# Mutations in a minibinder against a Bacteroidales sigma-70 factor

The target is a DNA-directed RNA polymerase sigma-70 factor from Bacteroidales.

Target sequence: MNYYPKVKKFIQGILKCEEEAEDIAQDIFLKIWNQKEHLLEVHNFGTYIYVLSRNATFNFIKAKHLHTDQPTDEDFGSEVNTPHDDLVSKDLQLLVDMIVEQMPKQRKKIYLLSRTQGKSNEQIAQMLNISKKTVENHLNIALNELRKGIALMLFLFF

Starting binder sequence: MPKKKYKKGKLKELIEILEIAIEIAEEMIEKSGGKDPSKRLLKIYELLKRLKKAYKKKARRLQ

A model of the two together, with the target as the first chain:
């Protein structure tokens, strides 16, 4: 199946772990196989399987972080034939959130202070007692990871 | 009040993410090598541009 390697590559790009990606991809394709007669009616299969892959990855990350996690914003894997182009900005934000969650704790903190709270690089450096150069390096790496994840999504599924 | 600061920072992040996605989509369209890009790629590219425009307009109103 042409999509299996793409799904695995996408998940592995986010989780950075081949064995986890393989397990999740297998689970996704067992689900697809069990529903194959309905999938002949799916209008945008590439978008559908991207949404499945993203949701399965998100659920895996959420399960690893445990207990006091906030409720999910998404109904994972429940909708077929309803990928809407208008939902892309919300889906893209969720993809970014997953990538940021997988970052090392210091890089994640720096990214969130910069991009969500609007702190300057100098403010972050003072807050964390590190050099401004170190802040810049973390942000450059973080943005590069975002580019890689978005490119995987677009290249593999669109 | 963190509401104004938080919303502006989050909106800037979203605009930046959209810019990244648009840039990648444009490269993919260009690299299709004279063959038509997929309809899905063209459709998402147009949507990303419309969303960026709308969010940039919203960001200006929050200043």
């Amino acid at each position: 199946m042409n999509y299996y390697p793409k799904v695995k590559k996408f998940i592995q790009g986010i989780l950075k772990c081949e064995e986890e990606a393989e397990d999740i991809a297998q689970d996704i394709f067992l689900k697809i196989w069990n529903q194959k007669e309905h999938l002949l009616e799916v209008h945008n299969f590439g978008t559908y399987i991207y949404v499945l892959s993203r949701n399965a990855t998100f659920n895996f990350i959420k399960a690893k972080h445990l207990h006091t996690d906030q409720p999910t914003d998404e109904d994972f894997g429940s909708e077929v034939n309803t990928p809407h182009d208008d939902l892309v900005s919300k889906d893209l934000q969720l993809l970014v959130d997953m990538i940021v969650e997988q970052m090392p704790k210091q890089r994640k903190k720096i990214y969130l202070l910069s991009r969500t709270q609007g702190k300057s690089n100098e403010q972050i450096a003072q807050m964390l007692n590190i050099s401004k150069k170190t802040v810049e390096n973390h942000l450059n790496i973080a943005l590069n990871e975002l580019r890689k994840g978005i490119a995987l999504m677009l290249f593999l599924f669109f | 009040m963190p509401k104004k600061k938080y919303k502006k920072g989050k909106l800037k992040e979203l605009i930046e993410i959209l810019e990244i996605a648009i840039e990648i989509a444009e490269e993919m369209i260009e690299k299709s090598g004279g063959k038509d890009p997929s309809k899905r790629l063209l459709k998402i590219y147009e949507l990303l541009k419309r969303l960026k425009k709308a969010y940039k307009k919203k960001a200006r109103r929050l200043q």

All structures and outcomes here are computed predictions, and none is measured in an experiment.

1. The first step makes E13A+I24F in the starting binder, the initial parent. Binder E13 hydrogen-bonds to target Y111 and rests against R115, while binder I24 lies on target I150, A151 and L154. The variant loses much of its predicted affinity. The binder can no longer be placed reliably on the target, so no contacts explain the loss, though phenylalanine may be too bulky for this site.

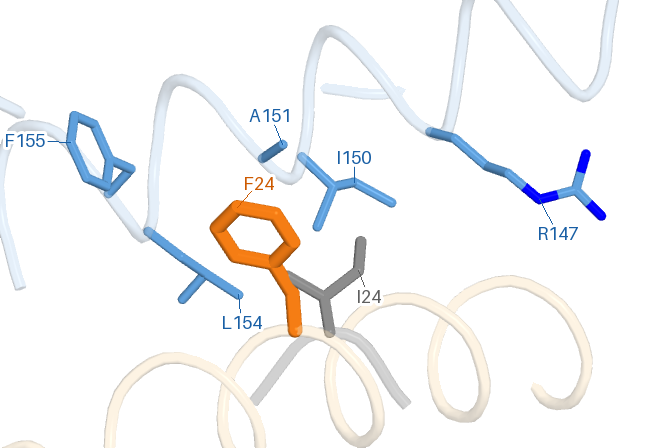
I24F beside target I150, A151 and L154, with the old side chain in gray, the new one in orange and target residues in blue. Throughout, dashed lines are the polar contacts of just the one model drawn; some don't hold up in repeat predictions, and the text doesn't count them.

2. G9S+A21N alters two small residues in the binder's first helix: G9 grazes target R115, and A21 brushes target L92, I150 and L154. The binder bearing these mutations is predicted to engage the target far less tightly than the parent does. No dependable bound structure emerges. A polar amide plausibly fares poorly among those hydrocarbon side chains, although the serine could also contribute.

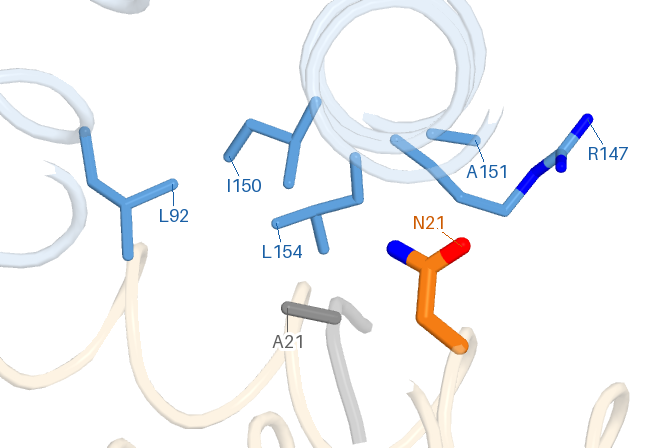
A21N among target L92, I150 and L154.

3. I20A+A25L shrinks a side chain that lies against target R147 and I150 and enlarges one that just reaches target L154. Introducing the pair is expected to lower binding sharply. The modelled complex is too uncertain to inspect. Lost hydrophobic cover at position 20 and crowding at position 25 are both possible causes.

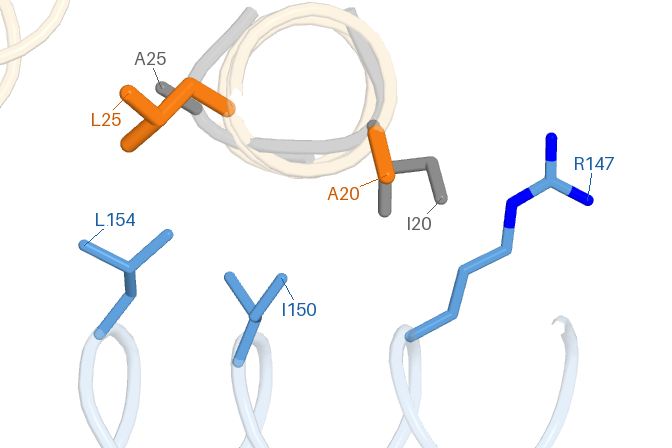
I20A+A25L with target R147, I150 and L154.

4. I24A+R40K replaces the isoleucine seated on target I150, A151 and L154, along with a second-helix arginine that hydrogen-bonds to the backbone of target F157. Where these mutations are made, modelled affinity drops steeply. A24 retains only target A151, whereas K40 keeps the backbone bond and leans on target F158. Binder I44 also leaves target L154. Thinner packing may play a part, but these contacts neither explain so large a loss nor pin it on one mutation.

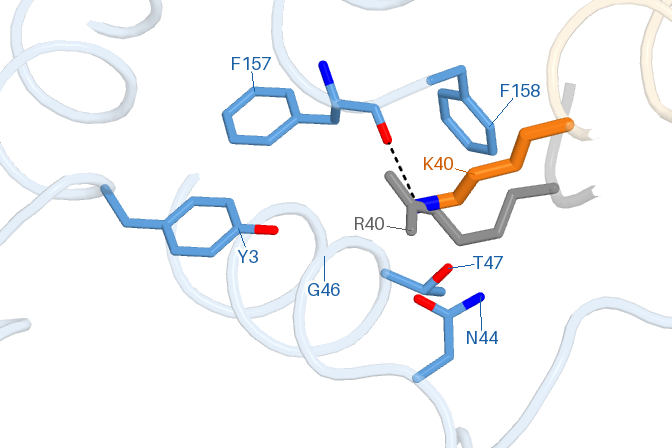
R40K near target N44, F157 and F158.

5. Y6S+I17V trims two first-helix residues, Y6 on target T116 and I17 on target L92 and V96. For this variant, computed affinity stays about level with the parent's, and the parent is retained. S6 hardly reaches T116, but V17 still meets both L92 and V96, and binder L18 joins it on L92. Valine apparently preserves the branched, nonpolar surface that suits this patch.

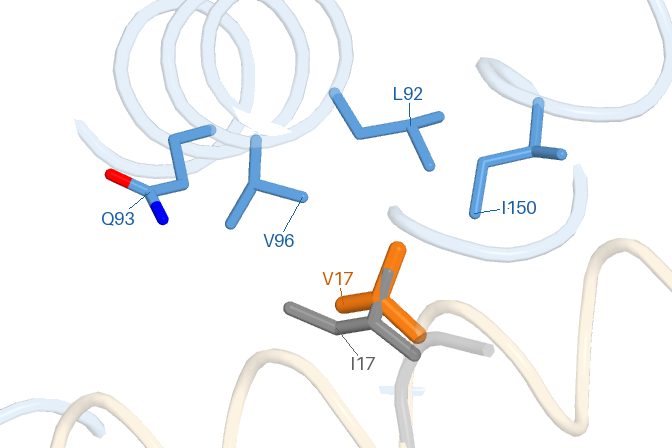
I17V facing target L92 and V96.

6. E13Y+R40I replaces the binder residues that hydrogen-bond to target Y111 and to the backbone of target F157. For predicted binding, the pair is detrimental. Neither bond survives: Y13 lies against target Y111, R115 and T116, and I40 against target N44 and F158. The missing bonds need not be the cause, since bulky, largely nonpolar replacements may themselves fit these partly polar sites poorly.

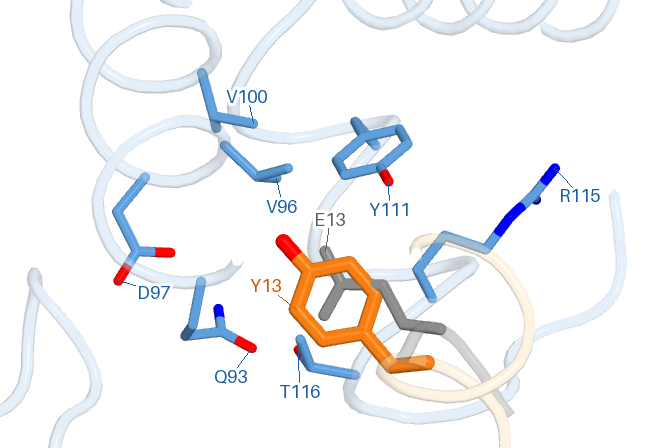
E13Y beside target Y111, R115 and T116.

7. G9L+A54K changes a glycine that skims target R115 and a second-helix alanine with no lasting target contact. The variant gains predicted affinity and becomes the parent. L9 reaches target Q117 and G118, and K54 forms a salt bridge with target D86. Nearby, binder Y55 gains a hydrogen bond to D86 and binder L51 settles against target D85. Added packing on one helix and charge pairing on the other could each account for the gain.

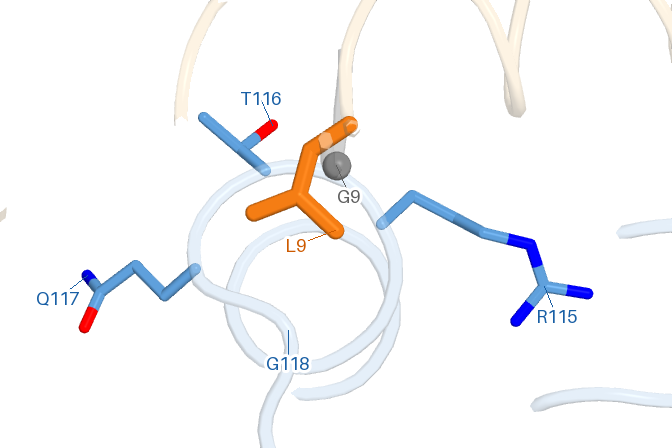
G9L alongside target R115, T116, Q117 and G118.

8. S38G+L51E removes a loop serine's hydrogen bond to the backbone of target F158 and replaces a leucine lying on target D85 and V88. The binder bearing them is expected to engage the target about as tightly as the parent does, and is not kept. G38 has no stable contact. E51 still touches V88 and hydrogen-bonds to target S89, but approaches the like charge of target D86. Binder I44 and L48 gain packing on target L154 and V88, respectively, so gains and losses may cancel.

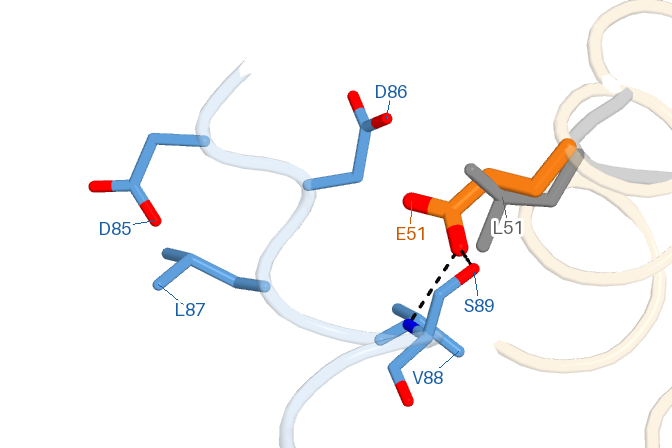
L51E near target D85, D86, V88 and S89.

9. E13T+R40A shortens E13, which bonds to target Y111 and touches R115, and R40, which touches target N44 and bonds to the F157 backbone. Introducing both is predicted to leave binding essentially intact, and the parent stands. T13 hydrogen-bonds to the R115 backbone instead, A40 only grazes target F158, and binder L9 picks up target T116. The original bonds thus seem dispensable, at least when other contacts form.

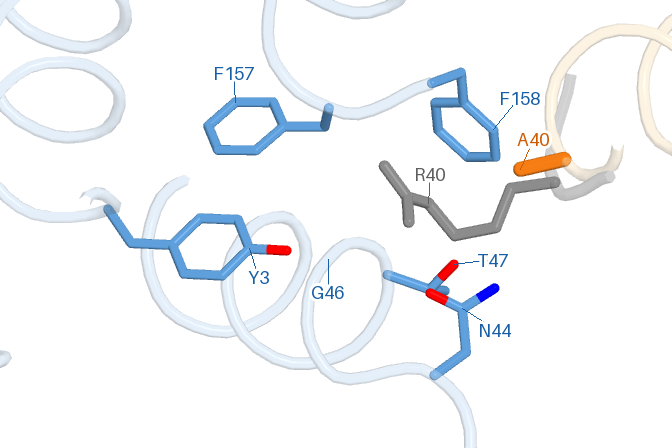
R40A with target N44, F157 and F158.

10. L9E+L14K puts charges in place of two leucines, L9 on target Q117 and G118 and L14 on target S89 and Q93. With these mutations, modelled affinity is roughly preserved, leaving the parent unchanged. E9 keeps contact with G118, while K14 makes only glancing contact with S89 and Q93. These polar surroundings probably let charged groups remain in water.

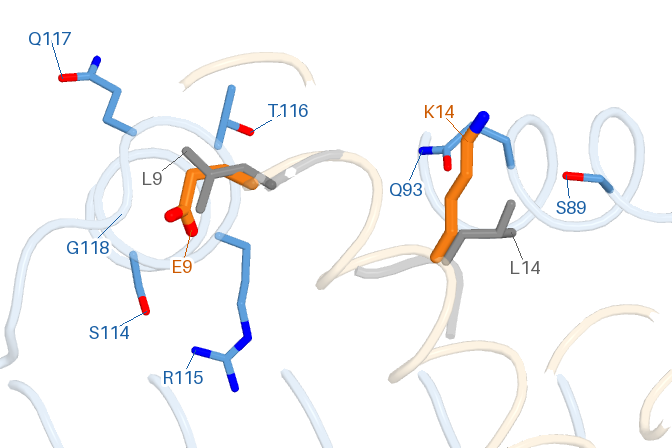
L9E+L14K with target S89, Q93, Q117 and G118.

11. E13L+E16V removes two binder acids beside target R115: E16 forms a salt bridge with it, and E13 rests on it while bonding to target Y111. For this variant, predicted affinity falls far below the parent's. L13 still lies against R115, but V16 scarcely reaches it, and both polar interactions vanish. Because step 9 tolerates losing the Y111 bond, the likelier cause is that R115 is left without an acidic partner.

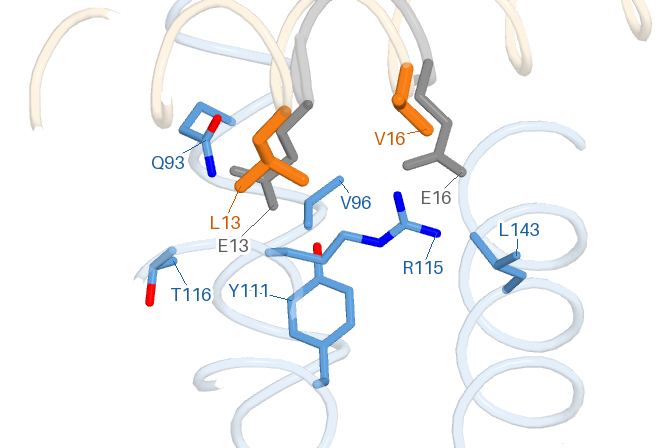
E13L+E16V around target Y111 and R115.

12. I17W+L41V enlarges the isoleucine on target L92 and V96 and shortens a leucine at the edge of target F158. For computed binding, the pair is strongly detrimental. W17 keeps L92 and V96, adds target Q93 and hydrogen-bonds to target Y111, while V41 remains marginal. However, binder L14 loses Q93 and binder S38 loses its bond to F158. The large indole may win its contacts at the expense of the surrounding fit.

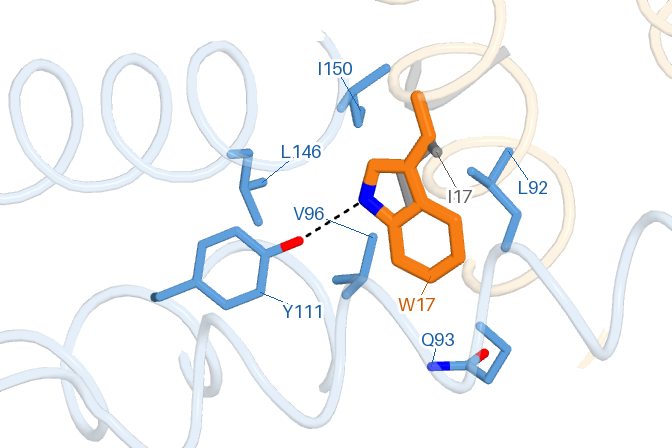
I17W among target L92, Q93, V96 and Y111.

13. E13D+Y55N shortens the glutamate bonded to target Y111 and replaces a tyrosine that hydrogen-bonds to target D86 and S89. The variant keeps about the same predicted affinity and is not carried forward. The binder adopts a different orientation, in which D13 forms a salt bridge with target R115 and N55 has no persistent partner. The new charge pair may offset the lost tyrosine contacts, though the rearrangement makes this uncertain.

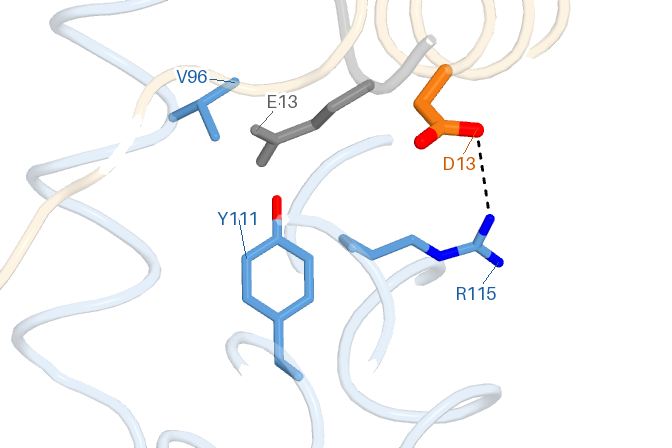
E13D near target V96, Y111 and R115.

14. S38E+I44L alters two binder residues at target F158, with S38 bonding to its backbone and I44 resting against it. The binder bearing these mutations is predicted to engage the target less tightly than the parent does. L44 touches both F158 and target L154, but the binder shifts, E38 finds no steady partner, and binder R40 loses its bond to target F157. Since step 8 tolerates losing the serine's bond, the added charge or the altered branching may be responsible.

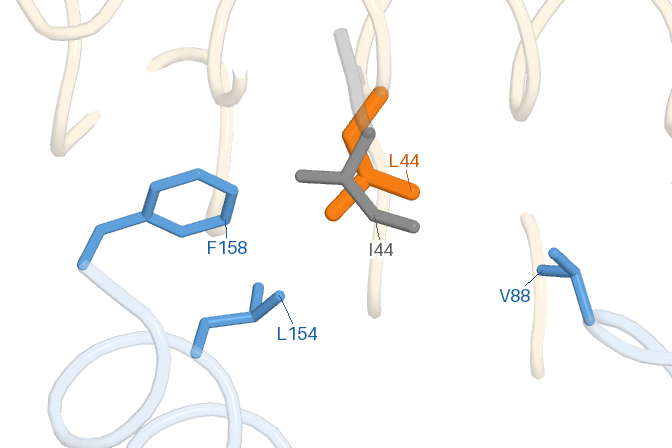
I44L with target V88, L154 and F158.

15. A25Y+R50K replaces an alanine just within reach of target L154 and an arginine in a salt bridge with target D85. Introducing them is expected to lower binding greatly. The binder docks differently, with Y25 against target A151, L154 and F155, and K50 only brushing target H84 and D85. As in step 3, a larger residue at position 25 accompanies a large loss, which suggests limited room, although the broken salt bridge may also matter.

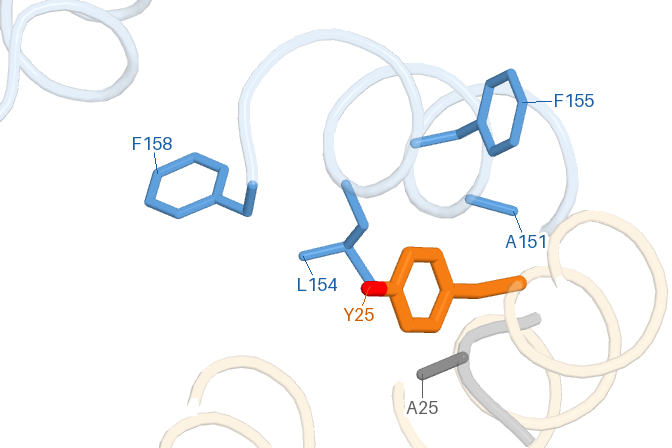
A25Y beside target A151, L154 and F155, with the old binder laid onto the new pose.

16. L14M+L51A changes the leucine on target S89 and Q93 and the leucine on target D85 and V88. Where these mutations are made, modelled affinity climbs, and the variant becomes the parent. M14 keeps the same partners, while A51 largely withdraws. Binder I44 gains target L154 and binder L48 gains target V88, although binder K54 and Y55 give up their polar bonds to the target. A smaller residue at position 51 may let the second helix seat its hydrophobic face better, but the flexible methionine could also contribute.

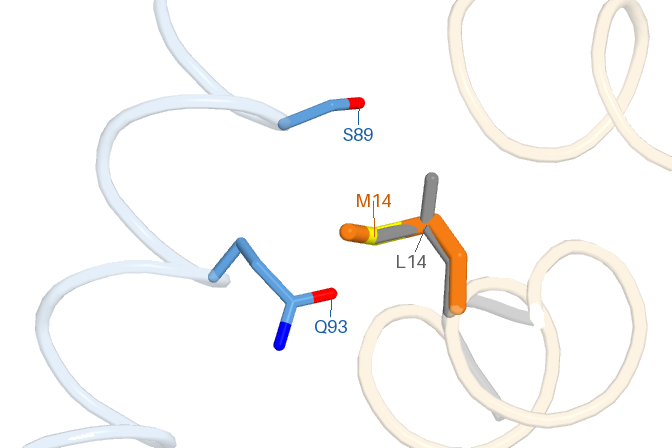
L14M against target S89 and Q93.

17. K8M+P37R changes a first-helix lysine and a loop proline, neither in sustained contact with the target. For this variant, computed affinity stays about level, and the parent is retained. M8 and R37 likewise make no lasting contact, which probably explains why such different chemistry is tolerated.

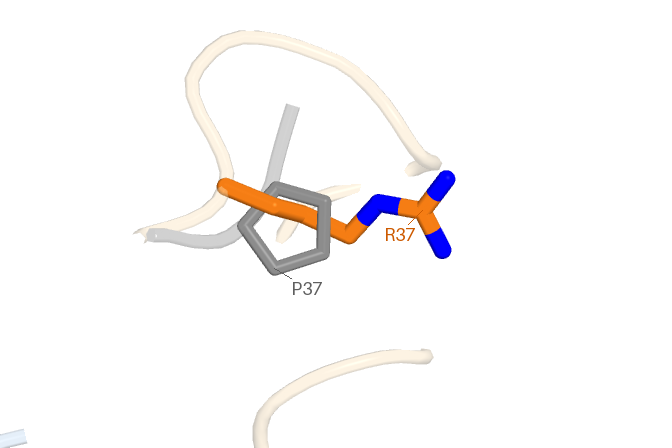
P37R, with no target residue close enough to be drawn.

18. K5R+I24A replaces a lysine that grazes target Q117 and the isoleucine now spanning target R147, I150, A151 and L154. For predicted binding, the pair is roughly neutral, so the parent stays. A24 again retains only A151, while R5 hydrogen-bonds to the Q117 backbone and binder K10 meets target P83. The contrast with step 4 suggests that the cost of I24A depends on context, with either these new contacts or the parent's accumulated mutations compensating.

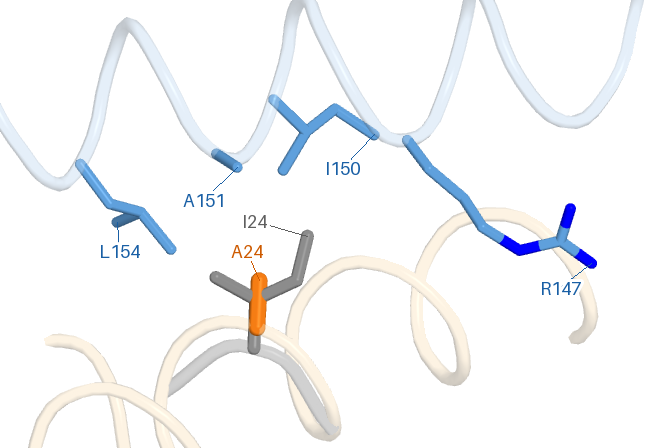
I24A facing target R147, I150, A151 and L154.

19. A21I+L41M changes an alanine now resting on target L92 and a leucine that skims target F158. The variant loses a great deal of predicted affinity. I21 reaches target L92, I150 and L154, and M41 settles on F158, but the binder shifts. Its M14 leaves target S89, its I17 leaves L92, and its S38 no longer bonds to F158. Taken with step 2, this suggests that position 21 has little room beyond a methyl group.

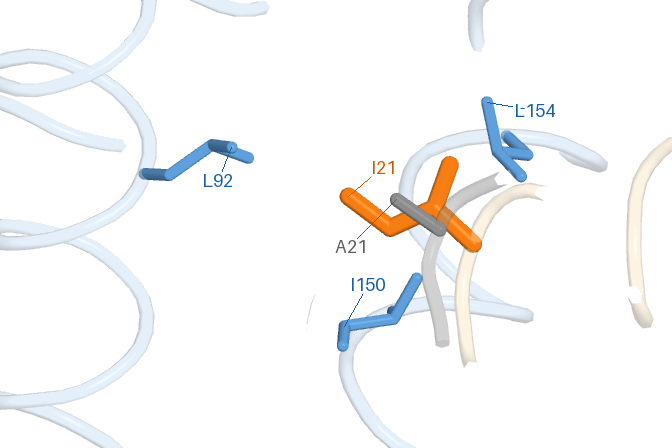
A21I among target L92, I150 and L154.

The best design is the parent from step 16, which carries G9L+L14M+L51A+A54K. It is predicted to bind far better than the starting binder, and its interface is modelled with confidence.

Final binder sequence: MPKKKYKKLKLKEMIEILEIAIEIAEEMIEKSGGKDPSKRLLKIYELLKRAKKKYKKKARRLQ

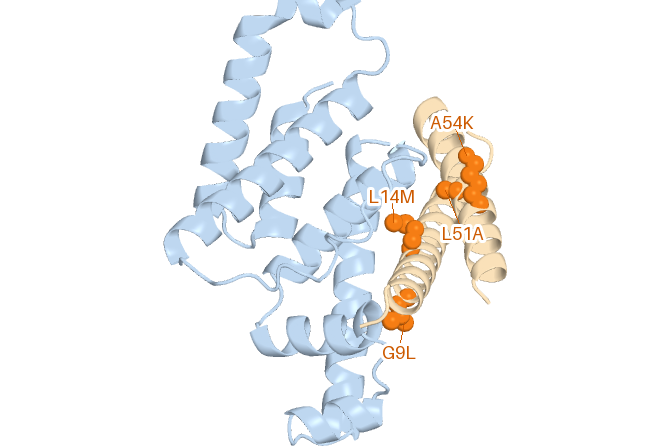
The whole final complex, with the target in pale blue, the binder in pale orange and side chains that differ from the start as orange spheres.

The predictions favor a first helix that lays moderately sized hydrophobic residues along the target: binder I17 on target L92 and V96, I20 and I24 on the surface formed by R147, I150, A151 and L154, and M28 on L154 and F155. Valine is tolerated at binder position 17, and alanine at 24 in only one of the settings tried. Target R115 appears to want an acidic partner, supplied by binder E16, with an acidic or small polar residue at position 13.

On the second helix, the predictions favor aliphatic side chains at binder positions 44 and 48, which together cover target V88, L154 and F158. Leucine at 9 with lysine at 54, and methionine at 14 with alanine at 51, are favored as pairs, since no mutation is tried alone. The hydrogen bonds from binder S38, R40 and Y55 each seem replaceable. The predictions disfavor designs that enlarge A21 or A25, put large aromatic rings at 17 or 24, or make both 13 and 16 nonpolar. Extra bulk in the hydrophobic center tends to accompany weaker predicted binding, even when the new side chain touches more of the target.